# A nanobody on the helix and strands of an ArsR/SmtB transcription factor

The surface covered by this nanobody consisted of a helix, a short loop and neighbouring β-strands of an ArsR/SmtB family transcription factor from Gulosibacter. It mixed small hydrophobic patches with the long, charged side chains of lysine and arginine. All structures and effects described here were computed, and none was measured.

Target sequence: MSNSPALPSPARRGSGFAWPGRVGDEAISADAAAALADALAIVADTARIRILSLLASHDPRPMTVTELTEALGCSQATVSHHLKLLVAAEVVTVERAGNWRLYRPDADALGRLIASVSTHD

Starting nanobody: QVQLVESGGGLVQPGGSLRLSCAASGFTFSEYDMYWVRQAPGKGPEWLSHMFDIANKVKYTDSVKGRFTISRDNAKNTLYLQMNSLKPDDTAVYYCVAENWDNPEDTYWGQGTQVTVSS

Structure prediction before any mutation:
């Protein structure tokens, strides 16, 4: 799990589509819009925002599920589910150390996702 | 009883192709994250590809990206790894792994299938 294809950068794909408050050549396609909506929906969750903030505050040291569980006061199953969604959306990375999974934020990927709907470059 | 049985390994020349299969039983196949992991002699395990049970997402490590393709057939409870453009560095035992992220103790490994890439 050390490497995976990153989400396409909005700057590489997304700087070309028209959006309120920024220049674009053409409207977003239906497929690109669906992918963008899925990624944004994953981030738009109270618990997942809290996880991203906790990871960022702990960076550059990664966090385990146990540490996140203690910080959030949620069950391990709930935290693991949120982390899987964040990893799938490529805004969190996971590294394996023996039987443990170590989680880090991917600030560049998150920044690219948010920039796709930002009114300013 | 949970079982994962890999097959399709063998000896192949550099540049060749193989397709690995992993037959799964004893659990609800569609509800697990599935992986291919390889271990070369004297090295630690390398997690090559991850097929998420949600989000319709597949990820690959850089060393195999563009050459290997993971796929799953839920009707047959079978995971596949299509390996193209094989290199001597791909020589390893290849394992199918099923993982439940909600309960890490529900992680199952197959017995492995040997792939040898040699001229």
């Amino acid at each position: 799990m050390s490497n995976s294809p990153a989400l396409p950068s909005p700057a590489r794909r997304g700087s070309g589509f028209a959006w309120p408050g920024r220049v674009g050549d053409e409207a977003i396609s239906a497929d690109a819009a669906a992918a963008l909506a899925d990624a944004l929906a994953i981030v738009a969750d109270t618990a997942r925002i809290r996880i991203l903030s906790l990871l960022a505050s702990h960076d550059p040291r990664p966090m385990t599920v146990t540490e996140l569980t203690e910080a959030l006061g949620c069950s391990q199953a709930t935290v693991s589910h949120h982390l899987k969604l964040l990893v799938a959306a490529e805004v969190v990375t996971v590294e394996r150390a023996g039987n443990w999974r170590l989680y880090r934020p991917d600030a560049d990927a998150l920044g690219r996702l948010i920039a796709s709907v930002s009114t300013h470059d | 009883q949970v079982q994962l049985v890999e097959s399709g390994g063998g000896l192949v020349q550099p540049g060749g192709s193989l397709r690995l299969s992993c037959a799964a039983s004893g659990f609800t196949f569609s509800e697990y994250d599935m992986y291919w992991v390889r271990q070369a002699p004297g090295k630690g395990p390398e997690w090559l590809s991850h097929m998420f049970d949600i989000a319709n997402k597949v990820k690959y490590t850089d060393s195999v990206k563009g050459r290997f393709t993971i796929s799953r057939d839920n009707a047959k409870n079978t995971l596949y790894l299509q390996m193209n453009s094989l290199k001597p560095d791909d020589t390893a035992v290849y394992y199918c792994v099923a993982e439940n992220w909600d309960n890490p103790e529900d992680t199952y490994w197959g017995q492995g299938t040997q792939v040898t890439v040699s001229s």

Residues are numbered sequentially along each chain, without an antibody numbering scheme. At the start, the binder's CDR1 and CDR2 loops surrounded target Lys84 on the helix, while CDR3 reached from that helix to target Arg96 and Arg101 on the strands. Each variant was made from the best design so far, called the baseline, and compared with it.

## CDR3 between helix and strands

The first variant had isoleucine in place of binder Trp101 and was predicted to bind much more weakly. The tryptophan had lain against target Leu83, Lys84, Val87, Arg101 and Tyr103, with backbone hydrogen bonds to Ser80 and Arg101. The variant could not be placed reliably on the target. Isoleucine is hydrophobic too, but probably lacked the breadth to span helix and strand as an indole ring does.

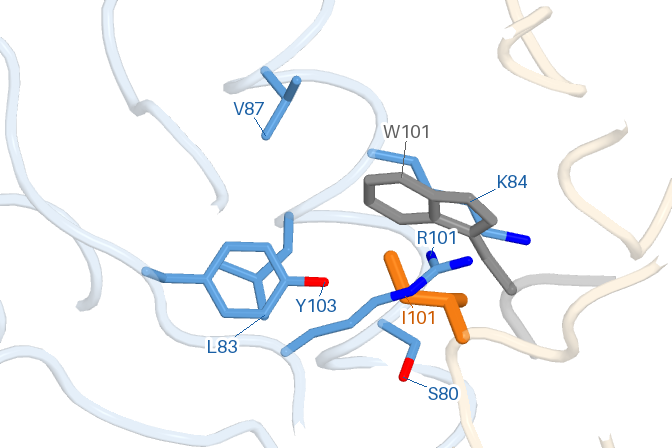
Isoleucine (orange) in place of binder Trp101 (gray), with target residues in blue, including Leu83, Lys84, Val87, Arg101 and Tyr103. Dashes in these pictures mark polar contacts in a single prediction; the description keeps to bonds found in a majority of the models.

With aspartate in place of binder Glu99 and serine in place of Asp102, predicted affinity fell sharply. Glu99 had formed salt bridges with target Arg96 and Arg101, and Asp102 had rested on target Ala77. No dependable binding geometry emerged. Aspartate keeps the charge of glutamate but may have been too short to reach the arginines, although the serine could also have been responsible. The starting design remained the baseline.

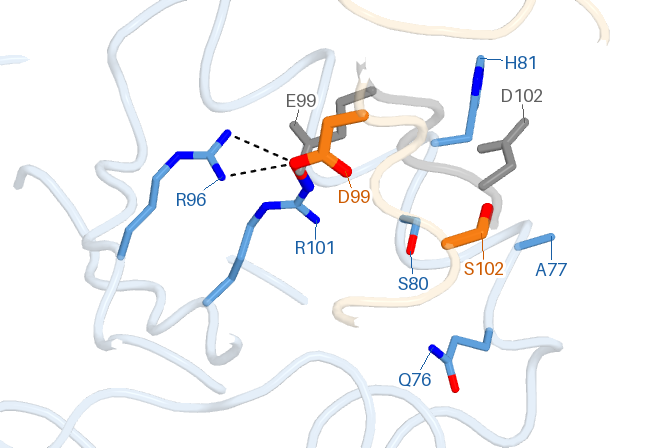
Aspartate in place of binder Glu99 and serine in place of Asp102, with target Ala77, Arg96 and Arg101.

## CDR2 along the helix

Asparagine in place of binder Asp53 left predicted affinity about the same. The salt bridge to target Lys84 became a hydrogen bond, and the binder shifted on the target. A neutral polar partner apparently served this lysine about as well, perhaps because binder Asp33 already offered it a negative charge. The change was not retained at this stage.

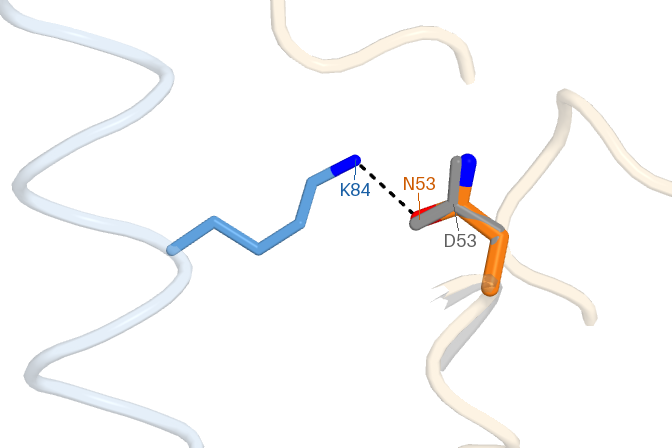
Asparagine in place of binder Asp53, with target Lys84.

Leucine in place of binder Ala55 strengthened the modelled interaction. The alanine had only grazed target Ala88, whereas the leucine settled against target Leu85. The longer side chain probably buried hydrophobic surface that a methyl group could not reach. This variant became the baseline.

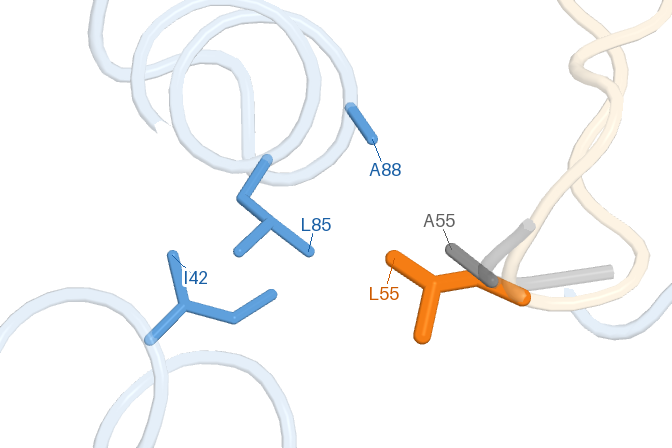
Leucine in place of binder Ala55, with target Ile42, Leu85 and Ala88.

For tryptophan in place of binder Phe52, the predicted effect was negative. The phenylalanine had fitted against target Lys84, Val87 and Ala88, and the variant had no trustworthy placement. A larger ring may have been hard to accommodate so close to the helix. Phenylalanine stayed.

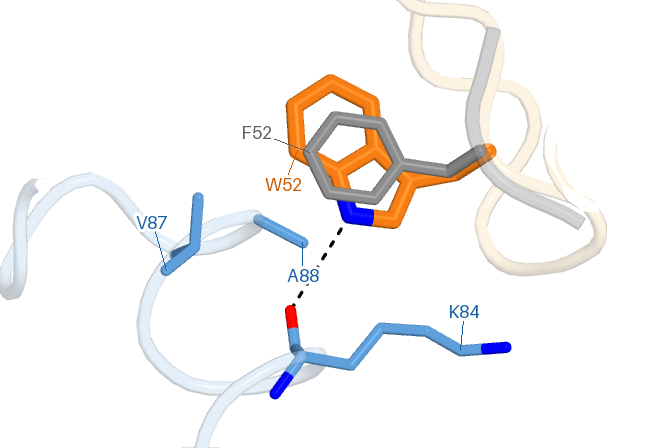
Tryptophan in place of binder Phe52, with target Lys84, Val87 and Ala88.

## CDR3 beside target Arg101

The next variant combined asparagine in place of binder Asp53 with tyrosine in place of Pro104, and was predicted to bind more tightly. Asn53 again traded the salt bridge with target Lys84 for a hydrogen bond. Where proline had scarcely reached target Arg101, the tyrosine lay against it and hydrogen-bonded to target Tyr103, while binder Trp101 lost its contacts with that arginine. Aromatic rings pair well with arginine, and the asparagine alone had made little difference earlier, so tyrosine was the likelier contributor. Both changes entered the baseline.

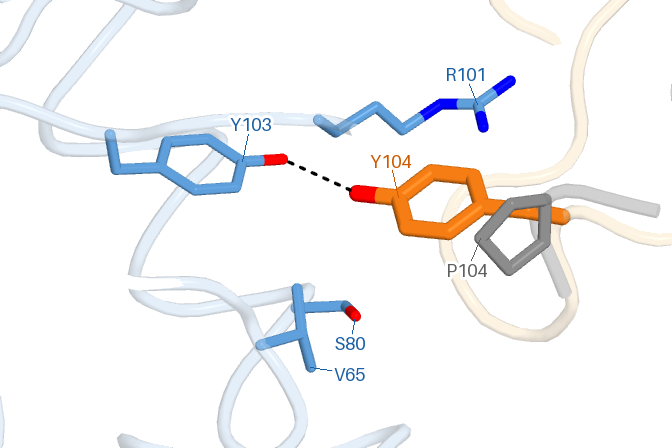
Tyrosine in place of binder Pro104, with target Arg101 and Tyr103.

Leucine in place of binder Glu99, together with glycine in place of Tyr104, made the modelled interaction far weaker. The pair removed the charge facing target Arg96 and Arg101 as well as the ring lying on Arg101, and no reliable complex was obtained. Either loss might have been enough, and neither change was kept.

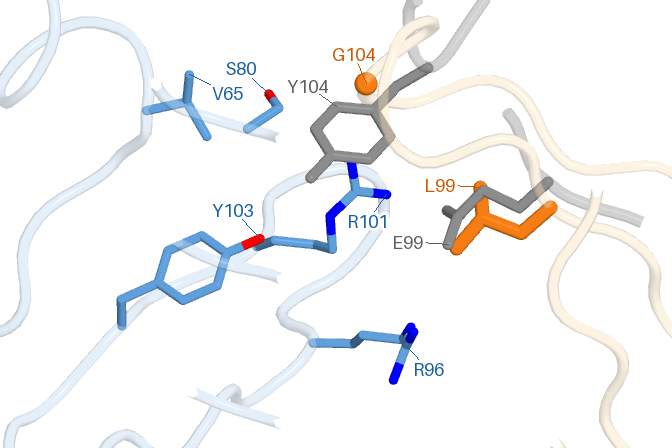
Leucine in place of binder Glu99 and glycine in place of Tyr104, with target Arg96, Arg101 and Tyr103.

With aspartate in place of binder Tyr104 and glutamine in place of Asp106, predicted affinity hardly moved. Asp104 formed a salt bridge with target Arg101, and binder Trp101 regained its packing against that arginine, which may have offset the lost tyrosine contacts. Neither residue at binder position 106 touched the target consistently. The baseline stood.

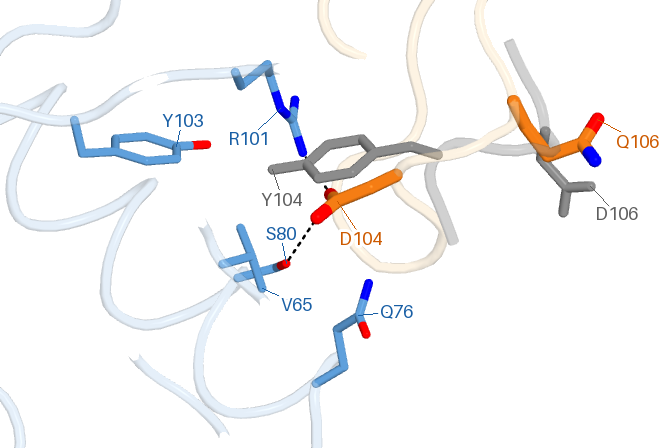
Aspartate in place of binder Tyr104 and glutamine in place of Asp106, with target Arg101 and Tyr103.

Aspartate in place of binder Tyr104 was then paired with leucine in place of Tyr32, in CDR1, and predicted affinity rose. The binder shifted, and Asp104 now nestled against target Thr64 and Trp100. It hydrogen-bonded to the backbone of target Val65 and Thr66 and to the Thr66 side chain, while its own backbone paired with that of target Arg101. Binder Glu99 and Asn100 also gained contacts with Arg101, and binder Lys57 lost its salt bridge to target Glu90.

A short carboxylate is well suited to accepting hydrogen bonds from backbone amides and hydroxyls. Yet the same aspartate had not found this site in the preceding variant, and position 32 had no lasting target contact before or after, so the gain could not be assigned to one change. Both were carried forward.

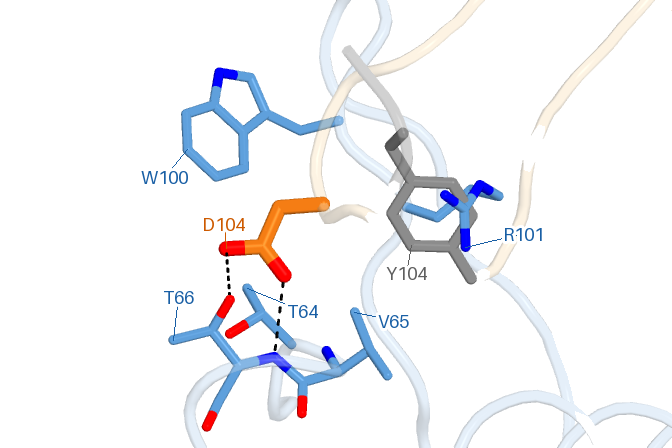
Aspartate in place of binder Tyr104, with the old binder laid onto the new pose and target Thr64, Val65, Thr66, Trp100 and Arg101 drawn.

## Around target Lys84 and Leu85

A variant with glycine in place of binder Leu55 was predicted to bind more weakly. The contact with target Leu85 disappeared and, farther away, binder Asp104 left target Thr64, although binder Trp101 recovered a backbone hydrogen bond to target Arg101. Leucine had now outperformed both alanine and glycine, which suggested that this position needed enough hydrophobic bulk to reach Leu85. It was retained.

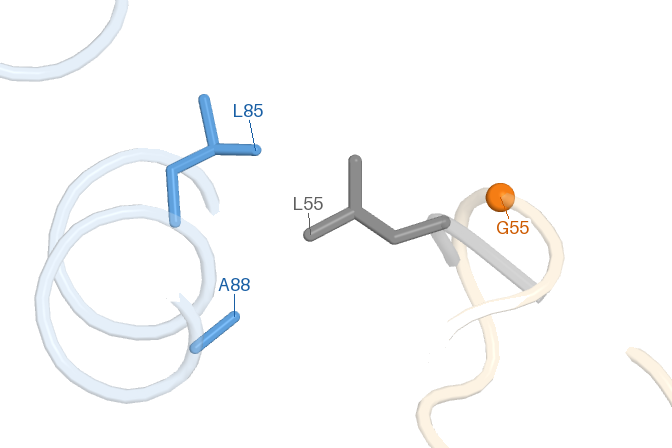
Glycine in place of binder Leu55, with target Leu85 and Ala88.

Aspartate in place of binder Glu31, glutamate in place of Asp33 and valine in place of Ile54 together had a positive predicted effect. Locally, little differed. Position 31 went from no consistent contact to brushing target Lys84, Glu33 kept the packing and salt bridge with that lysine, and Val54 still lay on target Lys84 and Leu85. Elsewhere, binder Asp106 and Thr107 gained hydrogen bonds to target Arg101, while some contacts were lost, including that of binder Phe52 with Lys84. These conservative changes may have adjusted how the binder sat, and they joined the baseline as a group.

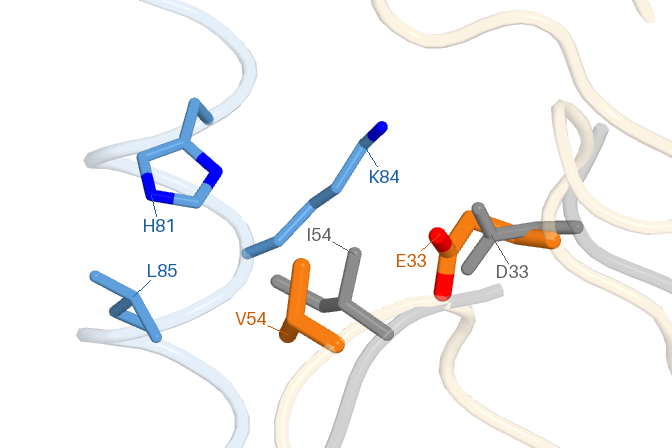
Valine in place of binder Ile54 and glutamate in place of Asp33, with target His81, Lys84 and Leu85.

## Along the target's strands

Glutamine in place of binder Asp106, now on its own, lowered predicted affinity. The backbone hydrogen bond to target Arg101 gave way to a glancing contact, and binder Lys59 lost its packing and salt bridge with target Glu90. Since the bond at position 106 involved the backbone, aspartate may have helped indirectly, through loop shape or a favorable charge near the arginine. The change had been tolerated in an earlier pair, before this position engaged the target. Aspartate was kept.

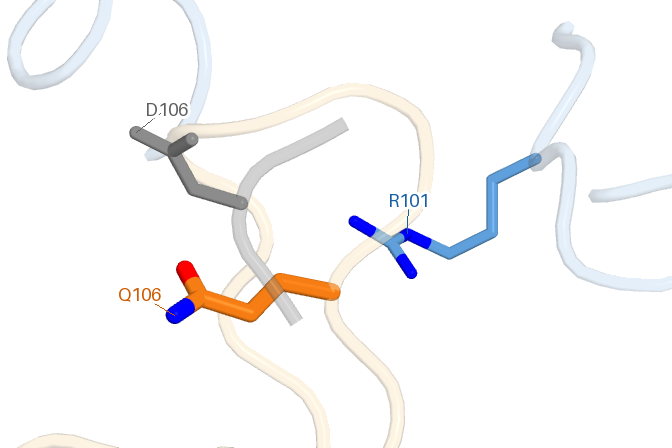
Glutamine in place of binder Asp106, with target Arg101.

The modelled interaction also weakened when tyrosine in place of binder Asn103 accompanied glutamine in place of Asp106. Both positions lost backbone hydrogen bonds to target Arg101, and the new tyrosine only skimmed target Gln76. Among other rearrangements, binder Asp102 replaced Glu33 as the salt-bridge partner of target Lys84. The glutamine was already unfavorable alone, so the tyrosine's own effect remained uncertain, beyond its failure to make up the loss.

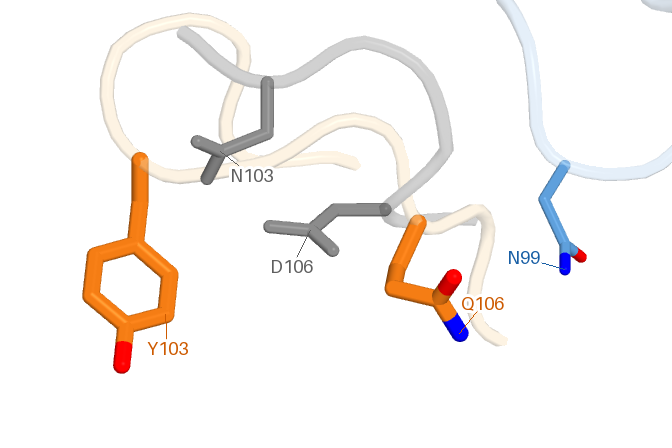
Tyrosine in place of binder Asn103 and glutamine in place of Asp106, with the old binder laid onto the new pose and target Asn99 drawn.

With valine in place of binder Tyr35, in CDR1, the design was predicted to bind more tightly. The tyrosine's hydrogen bond to target Arg96 was lost, and valine made only marginal contact there. However, binder Glu99 now packed against Arg96, and binder Thr107 gained packing and a hydrogen bond with target Asn99. The salt bridges from binder Glu99 to target Arg101 and from binder Lys59 to target Glu90 disappeared. Removing the bulky ring may have let CDR3 settle better against the strands. This variant became the baseline.

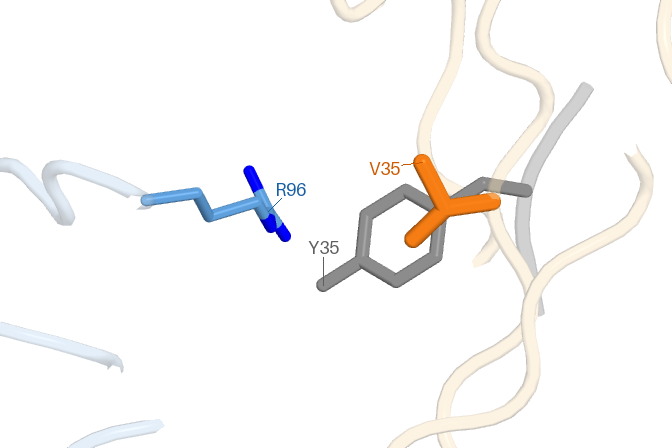
Valine in place of binder Tyr35, with target Arg96.

Predicted affinity dropped steeply with glycine in place of binder Glu99 and tyrosine in place of Asp104. The changes removed the salt bridge to target Arg96 and the carboxylate bonded to target Val65 and Thr66, and the complex could not be modelled with confidence. Tyrosine had been acceptable at position 104 in an earlier arrangement but might not have suited this one, and its effect could not be separated from that of the glycine.

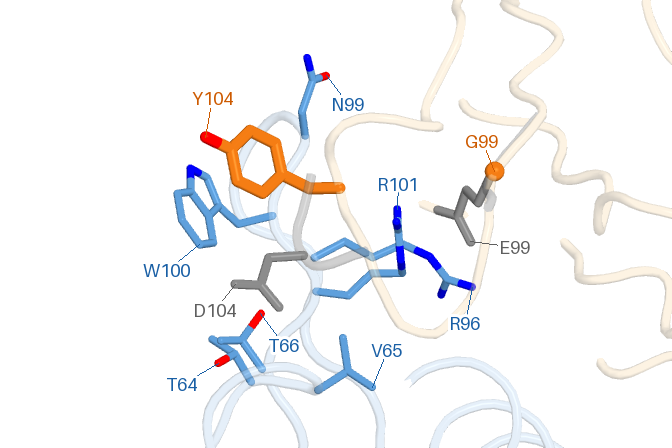
Tyrosine in place of binder Asp104 and glycine in place of Glu99, with the variant laid onto the earlier design's pose and target Thr64, Val65, Thr66, Arg96 and Arg101 drawn.

For glutamate in place of binder Asn100, the predicted effect was strongly negative. The asparagine had made a backbone hydrogen bond to target Arg101, and the variant yielded no reliable placement. That contact alone does not explain the result, though a longer, charged side chain might have disturbed an already acidic loop. The baseline was unchanged.

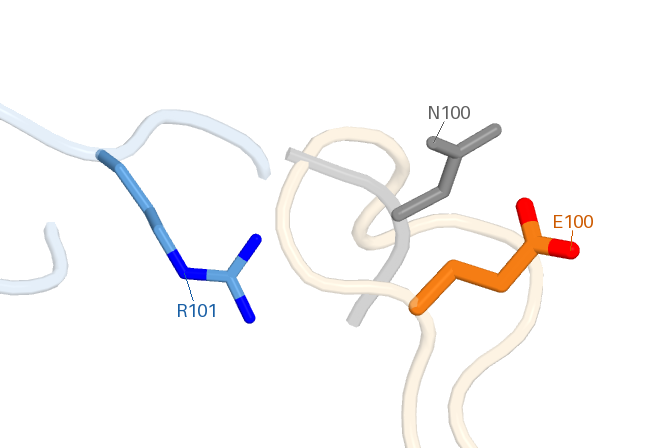
Glutamate in place of binder Asn100, with target Arg101.

## The interface as a whole

The best design was the baseline that emerged with valine at position 35. It differed from the start by binder Asp31, Leu32, Glu33, Val35, Asn53, Val54, Leu55 and Asp104. Its interface was modelled with confidence, and it was predicted to bind far more tightly than the starting design.

Final nanobody: QVQLVESGGGLVQPGGSLRLSCAASGFTFSDLEMVWVRQAPGKGPEWLSHMFNVLNKVKYTDSVKGRFTISRDNAKNTLYLQMNSLKPDDTAVYYCVAENWDNDEDTYWGQGTQVTVSS

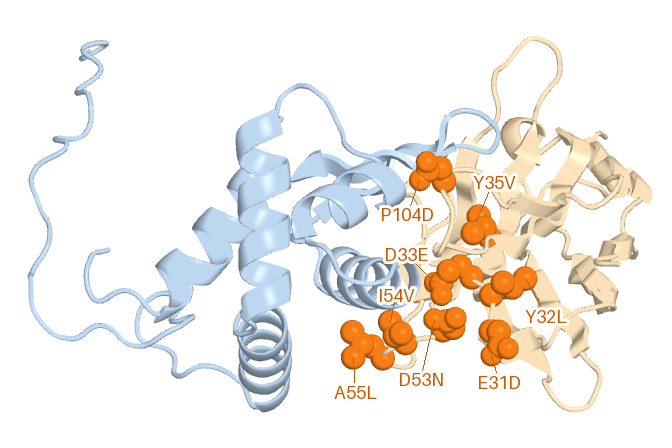
The final complex, with the target in pale blue, the binder in pale orange and the side chains that differ from the start as orange spheres.

On the target's helix, the predictions favor a broad aromatic ring at binder position 101, reaching from target Leu83, Lys84 and Val87 across to the strands. They also favor phenylalanine at binder position 52 over target Val87 and Ala88, and aliphatic side chains at 54 and 55 against target Leu85. Target Lys84 is well served by an acid at binder position 33 and a polar partner, not necessarily charged, at 53.

Along the strands, the favored binder has glutamate at 99 facing target Arg96, with a compact valine at 35. Every variant that replaced this glutamate was predicted to be far weaker, although each carried a second change. Aspartate at binder position 104 suits the backbone and hydroxyl groups around target Thr66, while binder Asn100, Asn103 and Asp106 hold target Arg101 through their backbones.

The predictions argue against exchanging binder Trp101 for isoleucine, enlarging Phe52, trimming Leu55, adding an acid at position 100, or neutralizing Asp106 once it meets the target. Overall, they favor a close hydrophobic fit on the helix and a CDR3 shaped to hydrogen-bond along the strands, even at the cost of some salt bridges.